# Fitting helices against a sheet: a minibinder for a decarboxylase subunit

How do you hold a surface where greasy side chains, charged ones and exposed backbone lie side by side, each needing a different partner? That was the problem posed by the strands and loops of our target, a Bacteroidia protein containing the N-terminal domain of the 4-hydroxyphenylacetate decarboxylase small gamma subunit.

Target sequence: MEERIYRNSLNYIPIDVAKGIDRKTGKRVNADDLDPNYERMPKCMHCENFTLNKDKIGLGLCRMGKEFIAYPDMAAITCTGYKEKVS

Starting design, a 92-residue helical minibinder: SEESVEELEKRFKRRIRRRAKENGNAYEIIQLMEMFQTIQFAYEEAKKIGNKELEKEVLEEIKENLKGSKEHYDPEFIDILIELVERRLEEI

Co-folded model of the target and the binder:
């Protein structure tokens, strides 16, 4: 279960590793602070089409045949092929 | 002659794939891809919000962070990312 912090939040626009912008308020926030309006950001690790690449540690493969490399924490907000895993 | 934004993005992606095939460090590749995604994410999300001042502020900060990253990452990748940010800033 992911922490309800900005780093994992749909409301977060990252600027660097430690900080970003809350898209609802326009205010600067720290990535590790709790987001009171937290909604889970979709990531490739949540997607049916993602499989970890056994040949490259930390990298993965998207079943949609994309040439671009994917990784578990990669944001999937703009991915048109995203399909949430069924529990 | 001048590369479009789409051509720059494709060139970055090609170099990433080449580096990955050359047994490039996975950590390096993930960090470079996160930098790339952050630029696109900030641009697309600020555009949805319609707040050009916020979009400009975020992109300028990302650019400064990228300049500092040249000490730690291959400049060929970082220079492409800086150019992408500059092109996005021109579109505002």
């Amino acid at each position: 279960m992911e922490e309800r912090i900005y780093r994992n939040s749909l409301n977060y626009i990252p600027i660097d590793v430690a900080k970003g912008i809350d898209r609802k308020t326009g205010k600067r926030v720290n990535a590790d602070d709790l987001d009171p309006n937290y909604e889970r950001m979709p990531k490739c690790m949540h997607c049916e089409n993602f499989t970890l690449n056994k040949d490259k540690i930390g990298l993965g493969l998207c079943r949609m045949g994309k040439e671009f490399i994917a990784y578990p924490d990669m944001a999937a907000i703009t991915c048109t092929g995203y399909k949430e895993k069924v529990s | 002659s001048e590369e479009s934004v789409e051509e720059l993005e494709k060139r970055f992606k090609r170099r990433i794939r080449r580096r990955a095939k050359e047994n490039g460090n996975a950590y390096e590749i993930i960090q470079l891809m996160e930098m790339f995604q952050t630029i696109q994410f900030a641009y697309e999300e600020a555009k949805k919000i319609g707040n050009k001042e916020l979009e400009k502020e975020v992109l300028e900060e990302i650019k400064e962070n990228l300049k500092g990253s040249k000490e730690h990452y291959d400049p060929e990748f970082i220079d492409i990312l800086i150019e992408l940010v500059e092109r996005r800033l021109e579109e505002i």

Every structure and binding effect you will meet was computed rather than measured. At each step, a script mutated the binder, and the variant was compared with the best so far, the working design.

## Ala42→Glu + Glu61→Asp

Ala42→Glu + Glu61→Asp was predicted to render the binder less potent than the starting design, so we kept the original. No reliable pose emerged, leaving only the old contacts to consult. In helix 2, Ala42 had grazed the target's Ile13; in helix 3, Glu61 had formed salt bridges with the target's Lys19 and Arg28. A charge beside isoleucine, or an acid with less reach, could have been responsible.

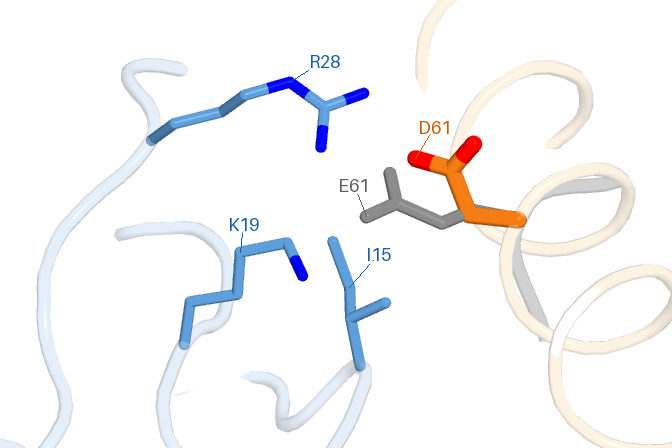
Glu61→Asp laid onto the earlier pose, with the old side chain gray, the new one orange and target Ile15, Lys19 and Arg28 blue. In every panel, a dashed line is a polar contact in that particular model; some don't hold up in repeat predictions, and the text doesn't count them.

## Thr38→Ile + His72→Tyr

For the Thr38→Ile + His72→Tyr variant, computed affinity held about steady, and the working design stayed. In helix 2, threonine had rested on the target's Pro14, and isoleucine reached Ile15 as well. Position 72, in helix 3, made no lasting contact either way. So extra contact did not guarantee a benefit.

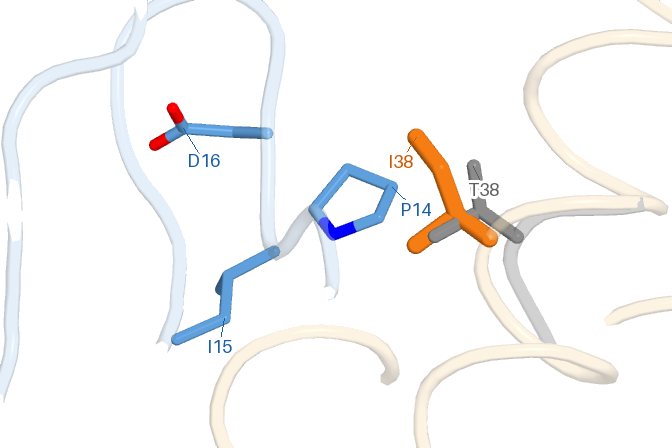
Thr38→Ile beside target Pro14, Ile15 and Asp16.

## Lys13→Ser + Glu57→Asp

According to the prediction, Lys13→Ser + Glu57→Asp made the binder about as good as before at holding the target, and neither was kept. Serine, in helix 1, lost lysine's contact with the target's Phe68, while the shorter acid in helix 3 gave up a salt bridge to the target's Arg28. Apparently neither interaction was essential.

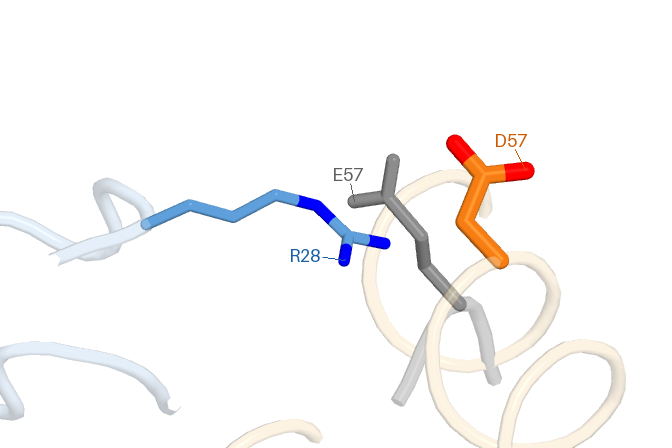
Glu57→Asp beside target Arg28.

## Met33→Leu + Asn65→Gln

In the Met33→Leu + Asn65→Gln variant, the modelled hold was essentially unchanged, so the working design stood. Methionine in helix 2 had lain against the target's Phe68 and Tyr71; leucine lay against Ile69 and Tyr71, trading one hydrophobic neighbor for another. In helix 3, glutamine settled on the target's Ile15, which asparagine had only brushed.

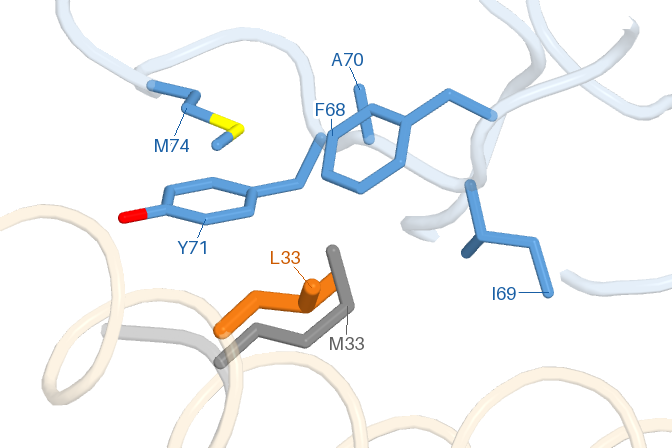
Met33→Leu with target Phe68, Ile69, Ala70, Tyr71 and Met74.

## Met33→Leu + Gln37→Asn

Met33→Leu + Gln37→Asn was predicted to render the binder more potent, and it became the working design. This time leucine spread across the target's strand from Phe68 to Tyr71. One turn along, asparagine kept glutamine's contact with the target's Met74 and its hydrogen bond to the Ala75 backbone, but lost the bond to Tyr71. Perhaps the shorter amide let leucine seat more fully, though the credit belonged to the pair.

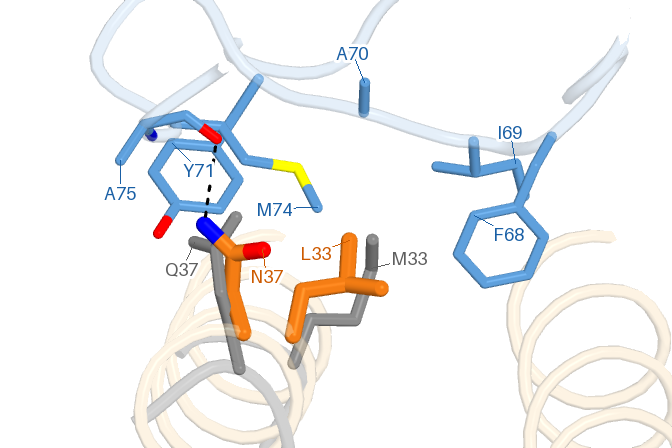
Met33→Leu + Gln37→Asn with target Phe68 through Tyr71, Met74 and Ala75.

## Ile30→Glu + Glu44→Gln

For the Ile30→Glu + Glu44→Gln variant, both in helix 2, predicted affinity declined, and we set it aside. Isoleucine had covered the target's Gly58, Leu59 and Tyr71, whereas glutamate kept only Tyr71. Position 44 stayed on the target's Thr78, so the lost hydrophobic cover seemed the likelier cause.

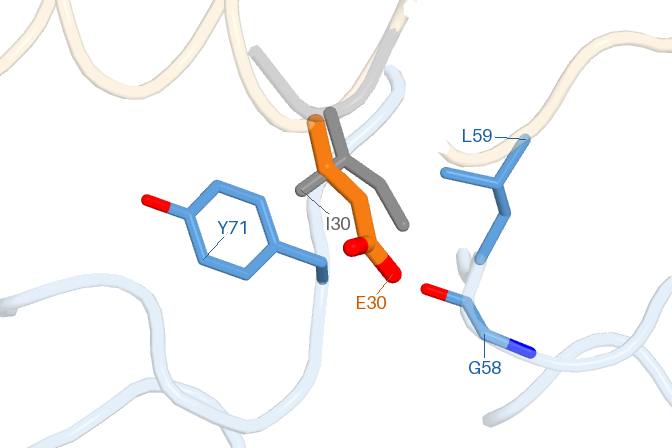
Ile30→Glu beside target Gly58, Leu59 and Tyr71.

## Ile16→Leu + Glu45→Arg

According to the prediction, Ile16→Leu + Glu45→Arg made the binder worse at holding the target, and both were dropped. In helix 1, leucine loosened isoleucine's contact with the target's Ile69. In helix 2, arginine found a hydrogen bond to the target's Leu10 backbone, but replaced a salt bridge to Arg23 with neighboring positive charges. This step could not separate those effects.

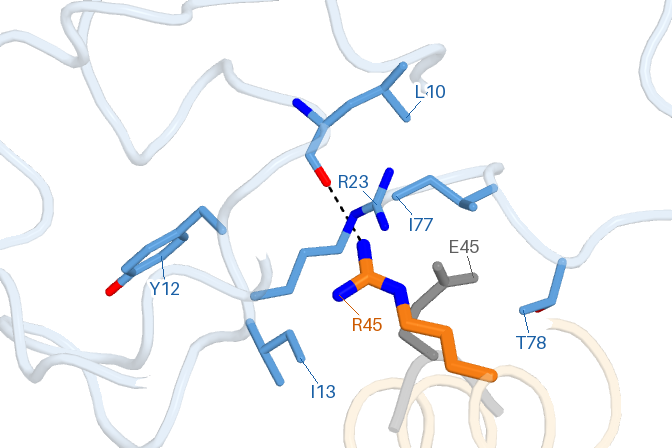
Glu45→Arg among target residues including Leu10, Ile13, Arg23 and Ile77.

## Ile16→Arg + Thr38→Asn

In the Ile16→Arg + Thr38→Asn variant, the computed hold was far weaker, and the working design remained. The prediction gave no trustworthy arrangement. Notice, though, that the old residues had rested on the target's Ile69 and Pro14, respectively. Such nonpolar partners offer little to repay a charge or an amide for giving up water, which may explain the loss.

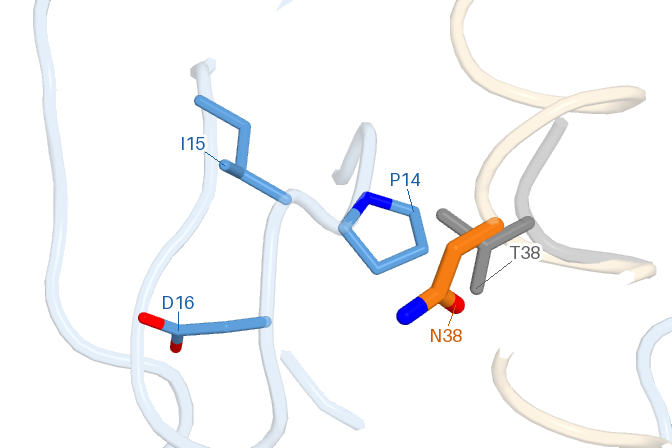
Thr38→Asn beside target Pro14, Ile15 and Asp16.

## Ile29→Lys + Ile49→Met

Ile29→Lys + Ile49→Met was predicted to render the binder far less potent, and was discarded. Again, the binder could not be placed with confidence. In helix 2, Ile29 had leaned on the target's Leu59, while Ile49 had only skimmed Arg23. Putting a charge against leucine was the more suspicious change.

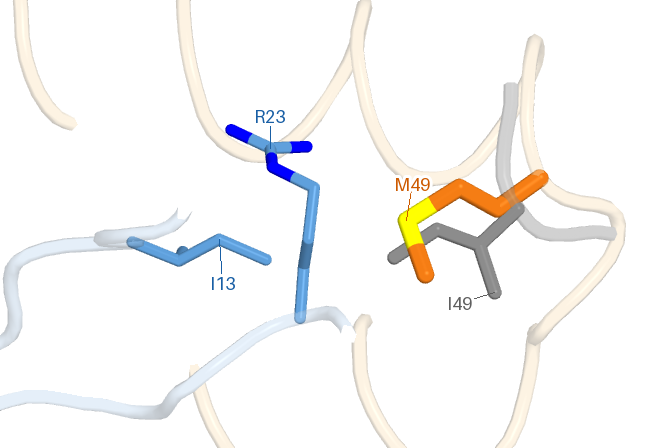
Ile49→Met laid onto the earlier pose, beside target Ile13 and Arg23.

## Ala42→Leu + Glu45→Arg

For the Ala42→Leu + Glu45→Arg variant, modelled affinity held roughly steady, so we kept the working design. Leucine pressed against the target's Ile13, which alanine had hardly reached. Arginine again exchanged the Arg23 salt bridge for like charges, while touching the target's Leu10. Either the added packing offset a penalty, or the charge reversal mattered little.

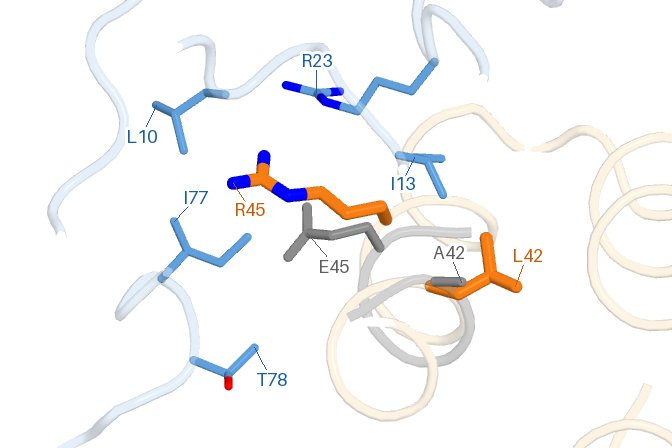
Ala42→Leu + Glu45→Arg with target Leu10, Ile13, Arg23, Ile77 and Thr78.

## Ala26→Ser + Leu33→Asn

According to the prediction, Ala26→Ser + Leu33→Asn made the binder far worse at holding the target, and neither went forward. There was no dependable pose to inspect. Alanine, in helix 2, had sat on the target's Leu59, and leucine on the stretch from Phe68 to Tyr71. Making both polar probably spoiled a hydrophobic seam.

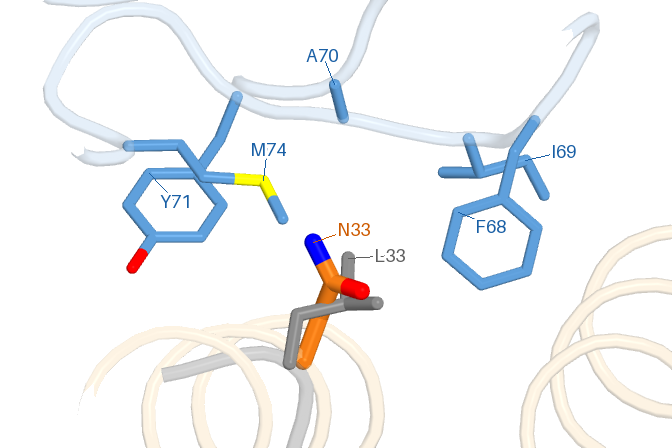
Leu33→Asn laid onto the earlier pose, with target Phe68 through Tyr71 and Met74.

## Leu33→Ile

In the Leu33→Ile variant, the predicted hold was weaker, so leucine stayed. Here we could blame a single mutation. Isoleucine lost the target's Ala70 and picked up Met74, while the binder's Asn37 lost its hydrogen bond to the target's Ala75 backbone. Since these side chains are isomers, shape evidently mattered: branching nearer the backbone may have disturbed the fit.

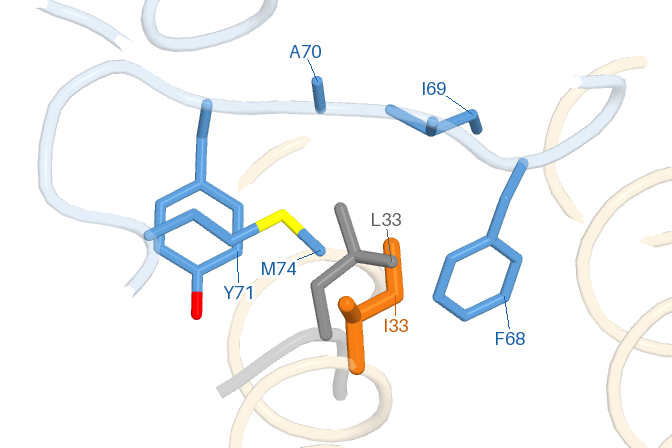
Leu33→Ile with target Phe68 through Tyr71 and Met74.

## Ala20→Asp + Ile49→Met

Ala20→Asp + Ile49→Met was predicted to render the binder more potent, and both were carried forward. In helix 1, alanine had only grazed the target's Lys56 and Ile69. Aspartate packed against both and engaged Lys56 through a salt bridge and a backbone hydrogen bond. Methionine reached farther onto the target's Arg23 than isoleucine had. We could not divide the credit, but its tolerance here pointed to Ile29→Lys as the earlier culprit.

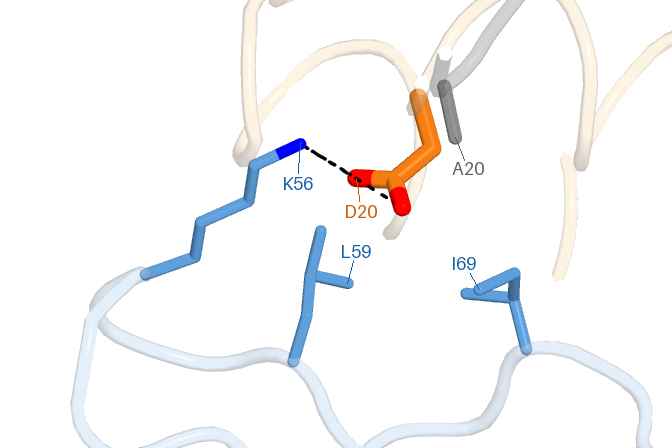
Ala20→Asp with target Lys56, Leu59 and Ile69.

## Ala26→Val + Thr38→Ile

For the Ala26→Val + Thr38→Ile variant, computed affinity declined, and we left it behind. Valine added the target's Lys56 to alanine's contact with Leu59, and isoleucine extended from the target's Pro14 to Ile15 and Asp16. Those gains did not explain a loss. Since Thr38→Ile had been tolerated earlier, valine may have crowded the loop that Asp20 now engaged.

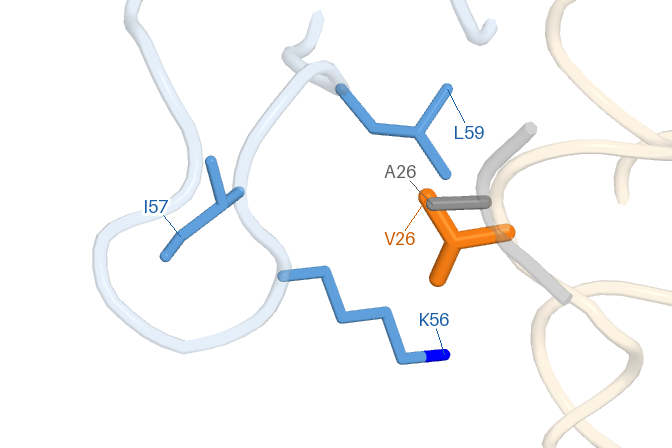
Ala26→Val beside target Lys56, Ile57 and Leu59.

## Phe41→Lys

According to the prediction, Phe41→Lys made the binder far better at holding the target, and it became the working design. Phenylalanine, in helix 2, had nestled among the target's Pro14, Met41, Ala75 and Ile77. Lysine kept those contacts and added hydrogen bonds to the backbone of Ser9 and Tyr12. The binder's Asn37 also bonded to the target's Tyr71.

Why would a charge suit this spot? Lysine is a hydrocarbon chain with a hydrogen-bond donor at its tip. The chain could do the ring's packing while the tip reached backbone carbonyls, and that combination plausibly accounted for the gain.

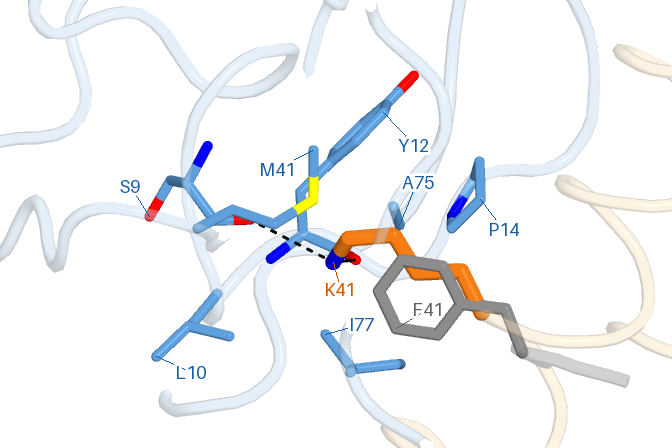
Phe41→Lys among target Ser9, Leu10, Tyr12, Pro14, Met41, Ala75 and Ile77.

## Leu54→Tyr + Asn65→Ser

In the Leu54→Tyr + Asn65→Ser variant, the modelled hold was far weaker, so the working design stood. In helix 3, tyrosine packed on the target's Ile21 and Gly26, which leucine had barely met, and bonded to the Gly26 backbone. Serine, however, lost asparagine's hydrogen bond to the target's Ile15 backbone, and the bond from binder Asn37 to target Tyr71 also vanished. The bulky ring may have shifted the binder, or serine may have been too short.

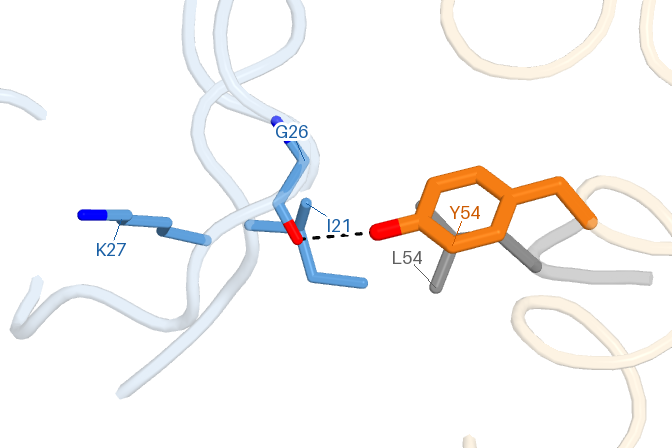
Leu54→Tyr beside target Ile21, Gly26 and Lys27.

## Thr38→Ile + Pro75→Ala

Thr38→Ile + Pro75→Ala was predicted to render the binder more potent, and both were kept. Where threonine had touched the target's Pro14, isoleucine now ran from Pro14 to Val17. The binder's position 75, in helix 4, had no steady target contact before or after. Broader packing was a plausible cause, but Thr38→Ile had appeared in neutral and losing pairs, so any benefit seemed to depend on context, and alanine might have helped indirectly.

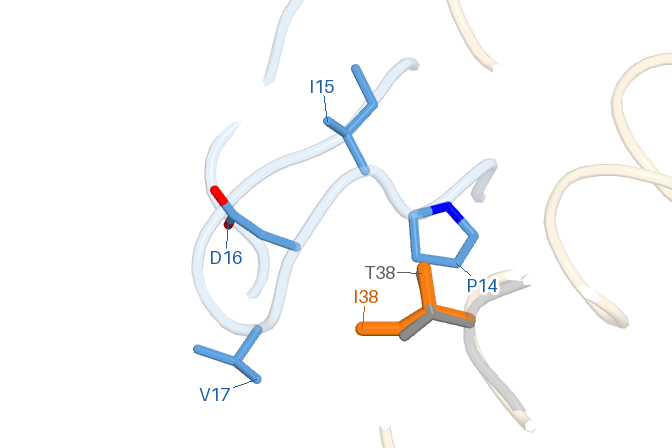
Thr38→Ile along target Pro14, Ile15, Asp16 and Val17.

## What this target wants

The overall best design carried Ala20→Asp + Met33→Leu + Gln37→Asn + Thr38→Ile + Phe41→Lys + Ile49→Met + Pro75→Ala. It was predicted to bind far better than the start, with a confidently modelled interface.

Final design: SEESVEELEKRFKRRIRRRDKENGNAYEIIQLLEMFNIIQKAYEEAKKMGNKELEKEVLEEIKENLKGSKEHYDAEFIDILIELVERRLEEI

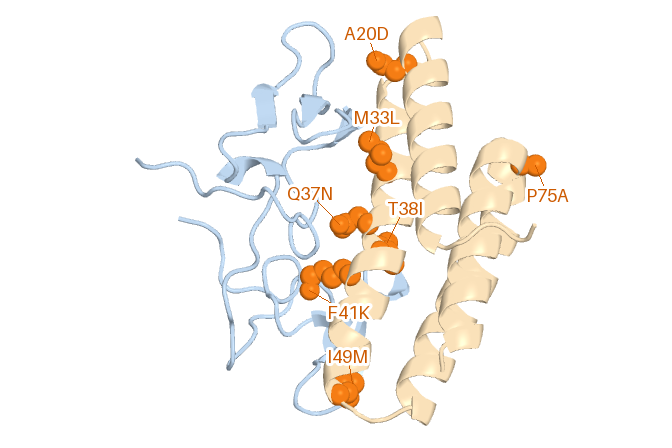
The whole final complex, with the target pale blue, the binder pale orange and side chains that differ from the start as orange spheres.

So what should you take home? Helix 2 carried most of the interface, and the clearest preferences lay there. The predictions favored lysine at binder position 41, packing with its chain and bonding to target backbone with its tip, and leucine over isoleucine at 33, against the target's Ile69 to Tyr71.

Paired mutations made the rest less certain. The predictions favored isoleucine at binder positions 16, 29 and 30, facing the target's Ile69 and Leu59, and at 38, along Pro14 to Val17, with a small alanine at 26. They favored short amides at 37 and 65, reaching the backbone of the target's Ala75 and Ile15. The best design also paired its Asp20, Glu45 and Glu61 with the target's Lys56, Arg23 and Arg28, respectively, and laid Met49 along Arg23.

Finally, the predictions argued against polar groups facing hydrophobic patches with no bonding partner in reach, and against adding bulk at 26 or 54 merely to gain contact.